Interviewer: The target is a bacterial DUF4365 domain-containing protein: MKASDATRKLSATQIGAIAENLIANELMIESKGRLSPFQPVADDDGIDVLIYDKDTGKAVPIQIKARTNTVRKRGSTERGNIAHFIIKKSTHRNDRHALLLCVLLSPDLRSTQRAWLMPLNALHDLATVRESTYVVRASKLTSSNDKYKKFRCENIAEISRLLIRYFEGECLPNTHFNFQAR

The starting design is a 72-residue minibinder: SEAKRRQRREDVALLKERLEELLAAGRITPEVKARILEEGTKIAPAIVETGANVDGRALVRLITAKLTREFQ

Structure prediction before any mutation:
């Protein structure tokens, strides 16, 4: 076996594509076909999937960020529990309501460990704001009371239920955002 | 608005055009074409209303490809 074969690993682009496909497939499964994902071609505004709800006839664009690793909390000697996501500011538009789905995948890329589903336009108030990016640092621990706790989802089944409630006009639990599907 | 109504009409026309191509190519049946037209005329405006930057021809190809797989 060549040395390159022994050290072969997936690129960041391949991991992102795997995450998008996993999430789209799992949303169809968990919603029993009610949620219908569309992956737009040549869309350079950061939207990775459009979720159409067959029952309400509404859709929502979703930006997906996926990681497999966590980092240490600053100043801690314990194992890292912080999922670290970087989002470009260029994807926000006043005439569009979009969601951000941050996902921490299992190391084998076959399942989710944790996810966070939030309105994309909430990042300015929640995230660390840099010149051209937002930085989301969220704890994967269910015991954490970090500022992203209210967006935390255990699995894709929970995301599916939240999306359905969102399409049906409900406010998401433990949030005050009034983000209605169009 | 008139701009939104015009876009809807244009997207429907593109959808019909694409479906005729698929029918002529033997890729769908008349029954599947009718189902795709009915559902696609609901889906296209829903996606446009999100503000996603998807041109009409790309949108129609996404919709027809997906619904062809679902209905056949």
């Amino acid at each position: 076996m060549k040395a390159s074969d022994a050290t072969r690993k997936l690129s960041a682009t391949q991991i992102g594509a795997i995450a998008e496909n996993l999430i789209a497939n799992e949303l169809m499964i968990e919603s029993k076909g009610r949620l219908s994902p569309f992956q737009p071609v040549a869309d350079d505004d950061g939207i990775d999937v459009l979720i159409y709800d067959k029952d309400t006839g509404k859709a929502v664009p979703i930006q997906i960020k996926a990681r497999t690793n966590t980092v240490r909390k600053r100043g801690s000697t314990e194992r890292g529990n912080i999922a670290h996501f970087i989002i470009k500011k260029s994807t926000h538009r006043n005439d569009r309501h979009a969601l951000l789905l941050c996902v921490l995948l299992s190391p084998d890329l076959r399942s989710t460990q944790r996810a966070w589903l939030m309105p994309l336009n909430a990042l300015h108030d929640l995230a660390t704001v840099r010149e051209s990016t937002y930085v989301v640092r969220a704890s994967k621990l269910t015991s954490s009371n970090d500022k992203y706790k209210k967006f935390r989802c255990e699995n894709i089944a929970e995301i599916s239920r939240l999306l359905i409630r969102y399409f049906e006009g409900e406010c998401l639990p433990n949030t005050h955002f009034n983000f209605q599907a169009r | 608005s008139e701009a939104k109504r015009r876009q809807r009409r244009e997207d429907v026309a593109l959808l019909k055009e694409r479906l005729e191509e698929l029918l002529a190519a033997g890729r769908i049946t008349p029954e599947v074409k009718a189902r795709i037209l009915e559902e696609g005329t609901k889906i296209a405006p829903a996606i446009v209303e999100t503000g996603a930057n998807v041109d009409g021809r790309a949108l129609v190809r996404l919709i027809t490809a997906k619904l062809t797989r679902e209905f056949q």

How does it sit?

Designer: Its second and third helices lie against the target's strands. Binder I43 and I47 rest on target F38, I43 and A46 on target Y52, and T50 on target A59 and P61. From the third helix, L62 meets target P40, and E70 forms a salt bridge with target K54. Binder K66 lies against target S36 and F38 and hydrogen bonds to the backbone of P37. All structures and outcomes here are computed, with no experiment behind them.

Interviewer: What does K66L do?

Designer: It is predicted to destabilize the complex greatly, and the mutant has no reliable placement on the target. Leucine cannot make the lysine's hydrogen bond to target P37, and a branched, wholly nonpolar side chain may suit this spot poorly. The starting design remains the running best.

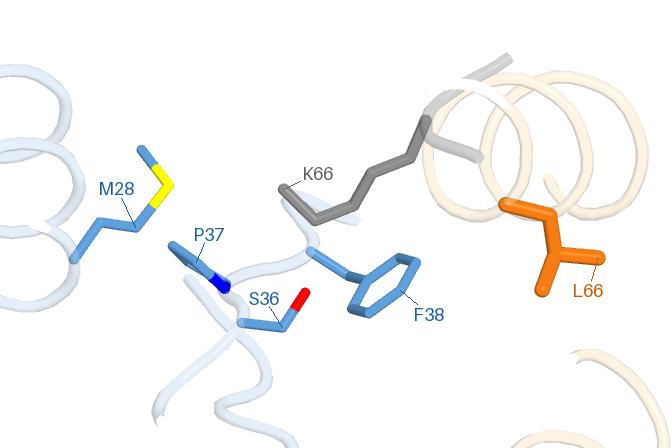
K66L overlaid on the earlier pose near target M28, S36, P37 and F38, with the old side chain gray, the new one orange and target residues blue. In every panel, a dashed line is a polar contact in that particular model; the text follows the consensus of the predictions, so the two can differ.

Interviewer: And A46R?

Designer: That mutant is far inferior by the score, with an uncertain binding position. The small alanine in the second helix sits directly against target Y52, so a long, charged arginine probably has too little room.

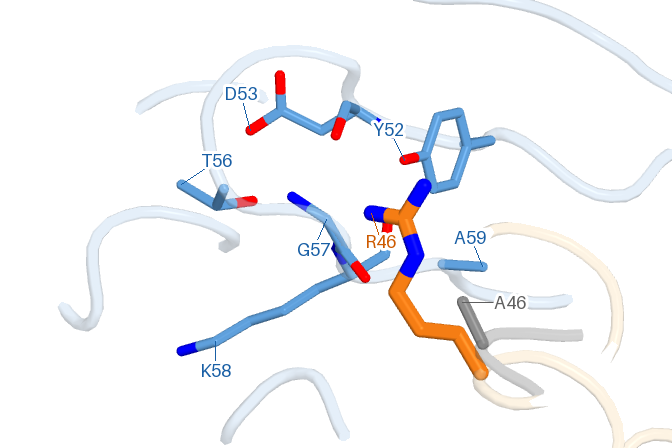
A46R overlaid on the earlier pose, near target Y52, K58 and A59.

Interviewer: What about L62S?

Designer: Predicted binding is improved. The leucine's contact with target P40 goes, and serine only grazes target F38. However, binder A58 now reaches target V41, and binder I63 meets F38. The smaller side chain may let the third helix settle more closely. This mutant becomes the running best.

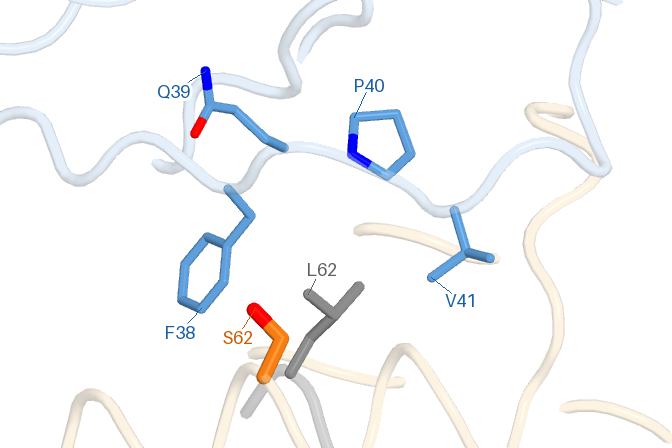
L62S beside target F38, Q39, P40 and V41.

Interviewer: How does D11F fare?

Designer: It is expected to be a weaker binder than the running best. Neither side chain at this first-helix position holds a contact with the target, so any effect seems indirect. Binder A46 gains target K58 and binder N53 gains target D45, while binder K4 moves away from the like-charged target R182. But binder I47 loses target F38 and A58 loses target V41, and those nonpolar contacts may matter more.

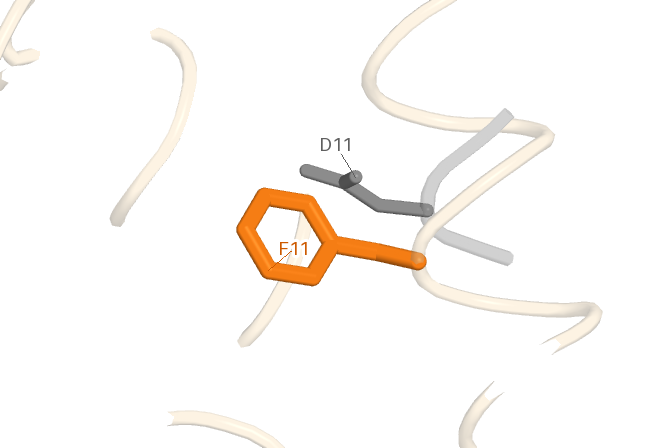
D11F, with no target residue close enough to draw.

Interviewer: What happens with E49A, N53P and K66Q together?

Designer: Predicted binding is greatly reduced, and no dependable pose emerges. In the running best, binder E49 just brushes target R182, and K66 engages target P37 and F38. Binder N53, in the loop between the contacting helices, lies against target D44 and makes a backbone hydrogen bond to it. This mutant alone cannot show which change is responsible.

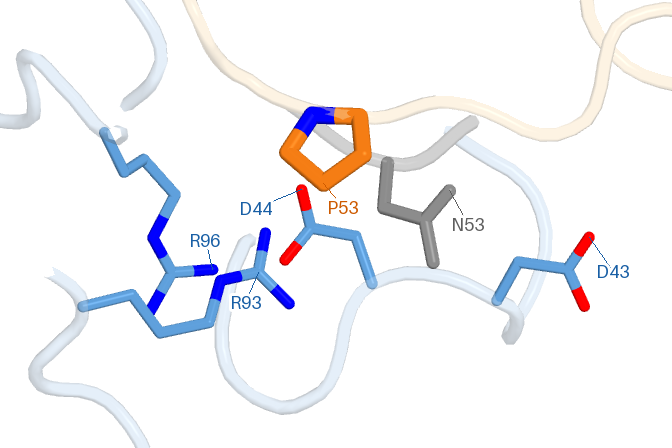
N53P overlaid on the earlier pose, near target D43, D44, R93 and R96.

Interviewer: And N53P by itself?

Designer: By the score it is far inferior, again without a trustworthy pose. Proline lacks a backbone amide hydrogen and restricts the chain's shape, so it probably disrupts the way this loop meets target D44. That could be enough to account for the preceding triple mutant.

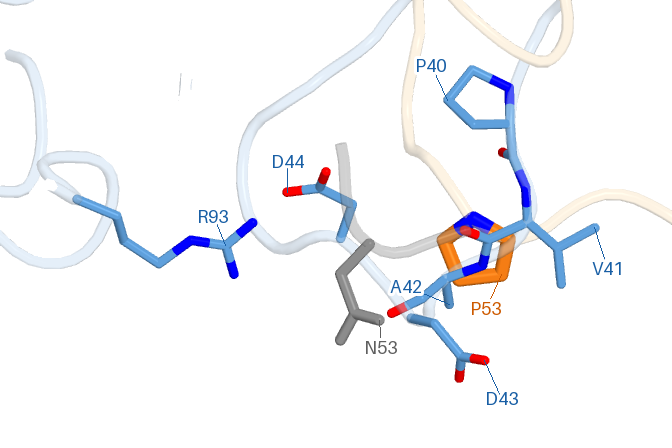
N53P overlaid on the earlier pose, near target V41, D43, D44 and R93.

Interviewer: What does E39Y do?

Designer: This mutant is expected to be a much weaker binder. The glutamate in the second helix only skims target Y52, and the tyrosine finds no lasting partner. Binder K4 also moves away from target R182, which should do no harm. The contacts don't explain so large a drop.

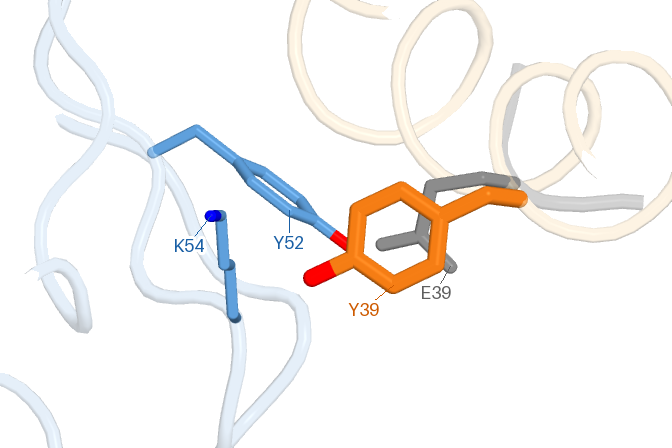
E39Y near target Y52 and K54.

Interviewer: How about K66Y?

Designer: It is predicted to destabilize the complex severely, leaving the binder's position unresolved. Lysine fits a slender chain against target F38 and offers a polar tip to the P37 backbone. A rigid aromatic ring may be too bulky for that space.

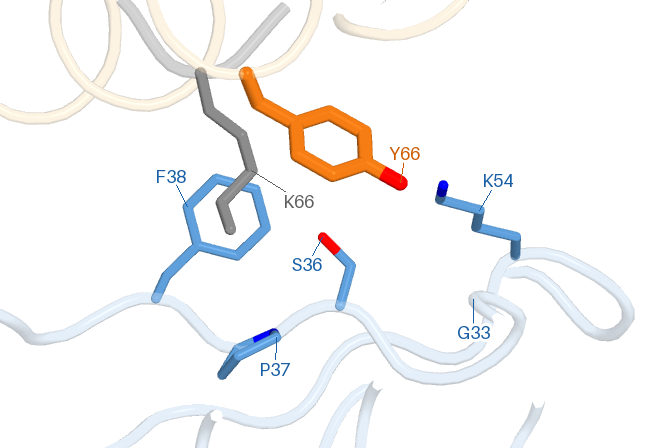
K66Y overlaid on the earlier pose, near target S36, P37, F38 and K54.

Interviewer: What comes of K42I, I63V and E70Q?

Designer: Predicted binding is sharply reduced, with no convincing placement. Binder K42 has only a glancing contact with target Y52. I63V shortens a side chain resting on target F38, and E70Q removes the charge that pairs with target K54. Either of those could matter, but their effects aren't separated.

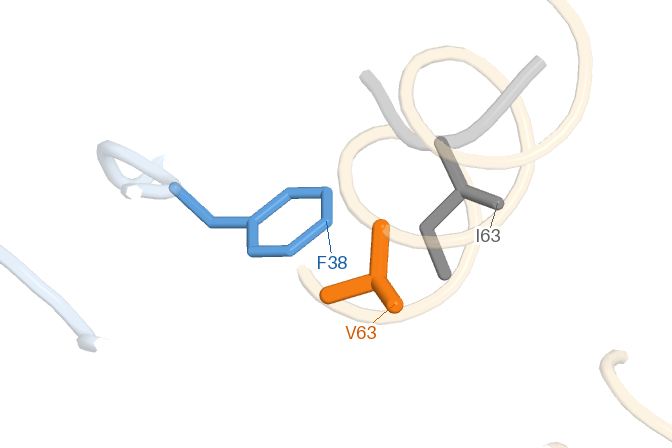
I63V beside target F38.

Interviewer: And A3E, N53P and K66N?

Designer: The combination is far inferior by the score. Binder position 3 stays clear of the target, and N66 keeps both the hydrogen bond to target P37 and the contact with F38. Binder P53 loses the backbone bond to target D44 and lies against D45 instead. Binder A58 leaves target V41, and K4 leaves target R182. The proline is the likeliest cause, given its effect alone.

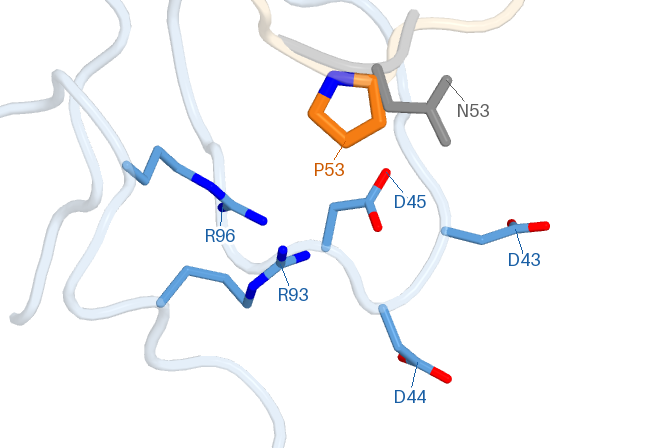
N53P near target D43, D44, D45, R93 and R96.

Interviewer: What about I43Q, A58I and K66L?

Designer: A much weaker binder is expected, and its pose is uncertain. I43Q puts a polar amide where isoleucine bridges target F38 and Y52, while A58I adds bulk against target V41. K66L is already unfavorable alone in the starting design, so the other two can't be judged individually.

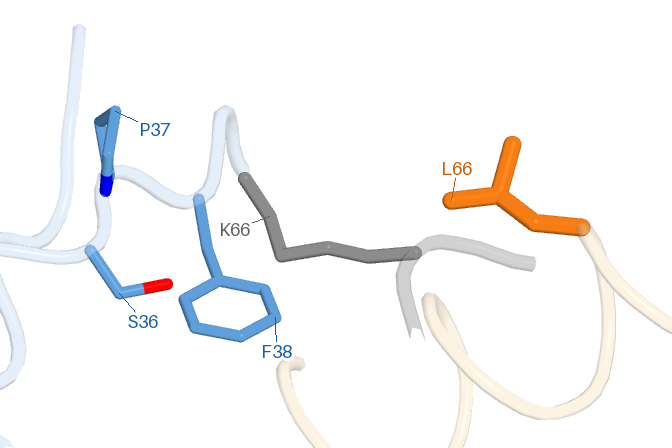
K66L overlaid on the earlier pose, near target S36, P37 and F38.

Interviewer: How do K42E, N53P and K66H fare?

Designer: Together they are predicted to destabilize the complex greatly, and no reliable arrangement appears. K42E reverses a charge on the fringe of target Y52, and K66H brings a ring to the site by target P37 and F38. With proline again in the loop that meets target D44, this says little about either.

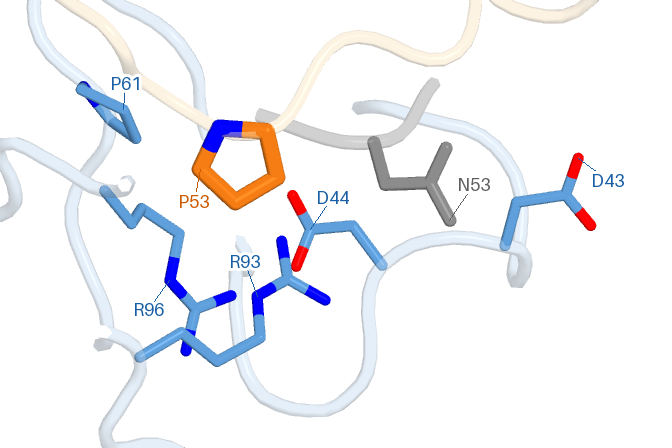
N53P overlaid on the earlier pose, near target D43, D44, P61, R93 and R96.

Interviewer: What does G51I do?

Designer: Predicted binding is heavily reduced, and the mutant lacks a credible pose. This loop glycine makes only faint contact with target D95 and R96. Glycine permits backbone angles that a branched residue resists, so I suspect the turn itself suffers.

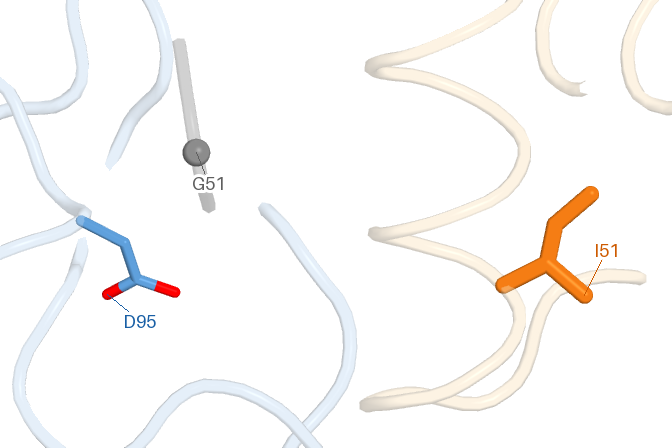
G51I overlaid on the earlier pose, near target D95.

Interviewer: And E49A, A52V and K66Q?

Designer: This mutant is superior by the score and becomes the running best. In the loop, binder A52 touches target P61 alone, whereas valine reaches both P61 and L50. A49 still just skims target R182, and binder K4 moves away from it. Q66 gives up the hydrogen bond to target P37 but lies against P37 and F38. New hydrogen bonds join binder S62 to the backbone of target Q39, and binder E70 to target S36.

Interviewer: Can any one mutation take the credit?

Designer: No, although valine plausibly fills the nonpolar patch better. E49A and K66Q also appear in the earlier triple with N53P, which supports suspecting the proline there. Evidently the bond to target P37 is dispensable in this setting.

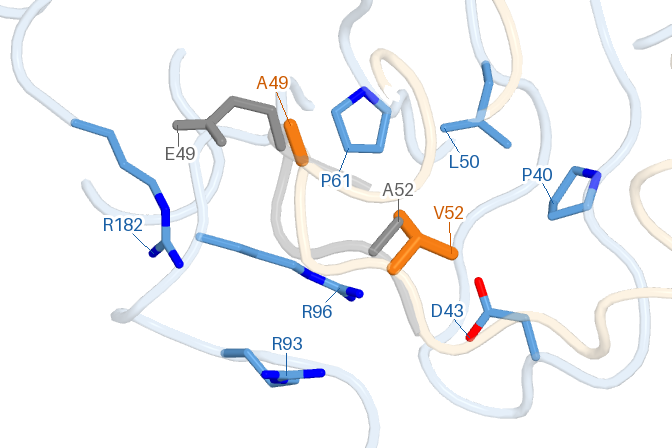
A52V and E49A, with target L50, P61, R93, R96 and R182 among the residues drawn.

Interviewer: What happens with G51K, D55S and Q66E?

Designer: They are predicted to destabilize the complex by a wide margin, with no settled pose. In the running best, binder G51 lightly brushes target R93, and D55 does the same to target V41. Lysine could strain the turn or repel R93, while Q66E puts a negative charge against target P37 and F38. The individual effects remain unknown.

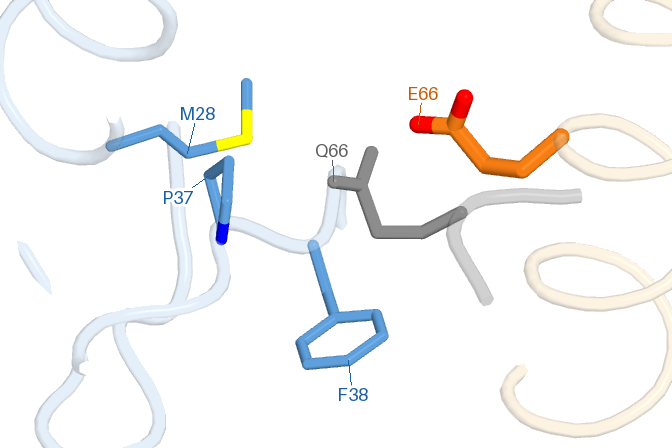
Q66E overlaid on the earlier pose, near target M28, P37 and F38.

Interviewer: How about K42E, A46I and T50E?

Designer: That mutant is expected to bind far more weakly, and its placement is doubtful. Binder K42 is peripheral, but A46I enlarges the residue against target Y52, and T50E brings a charge to nonpolar target A59 and P61. Crowding and charge burial are both plausible, though neither is isolated.

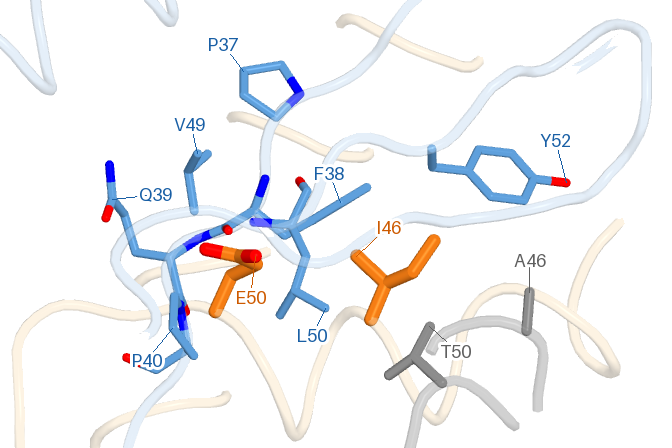
T50E and A46I overlaid on the earlier pose, with target F38, L50 and Y52 among the residues drawn.

Interviewer: And K4E, V12T and R57F?

Designer: Predicted binding is improved, making this the running best. Binder positions 4 and 12 lie in the first helix and 57 in the third, and none holds a target contact before or after. The contacts therefore don't explain the gain.

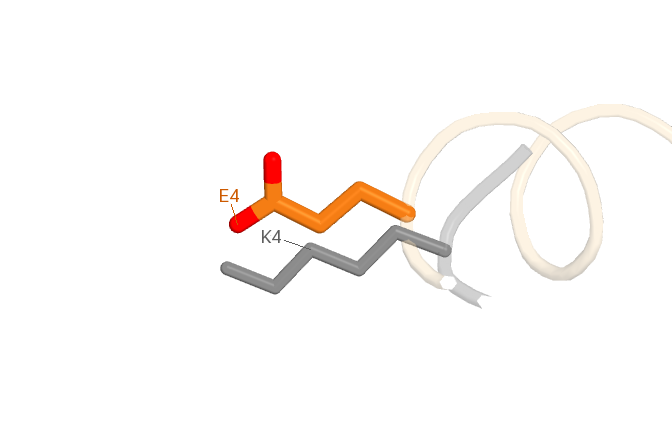
K4E, with no target residue close enough to draw.

Interviewer: Which design is best overall?

Designer: That one, which is far superior to the start by the score and has a confidently predicted interface. It carries K4E, V12T, E49A, A52V, R57F, L62S and K66Q.

Its sequence is: SEAERRQRREDTALLKERLEELLAAGRITPEVKARILEEGTKIAPAIVATGVNVDGFALVRSITAQLTREFQ

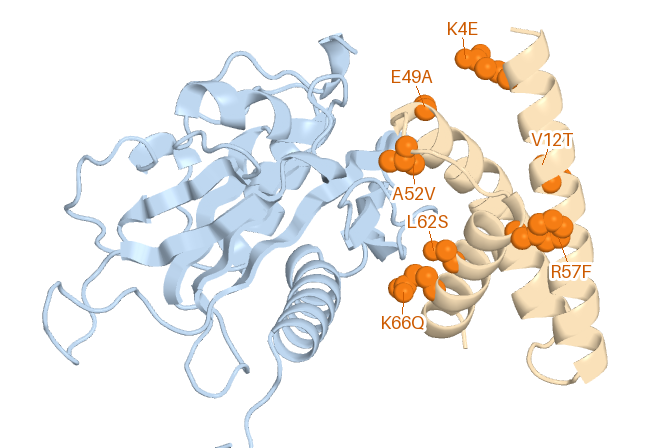
The final complex, with the target pale blue, the binder pale orange and side chains that differ from the start as orange spheres.

Interviewer: So what does this target want from a binder?

Designer: The predictions favor nonpolar cover for target F38, supplied by binder I43, I47, I63 and L67, with I43 and a small A46 against target Y52. Binder I47, T50 and V52 cover the patch formed by target L50, A59 and P61, while binder V54, A58 and L59 gather around target V41.

Polar contacts complete the modelled interface. A small serine at binder position 62 bonds to the backbone of target Q39, binder E70 engages target S36 and K54, and the backbone of binder A49 bonds to target R182. At binder position 66, an unbranched chain with a polar tip, lysine or glutamine, suits target P37 and F38.

The predictions favor keeping binder G51 and N53 in the loop, along with E39 and D11, whose roles are less clear. They argue against proline at 53, isoleucine at 51, arginine at 46, and leucine or tyrosine at 66.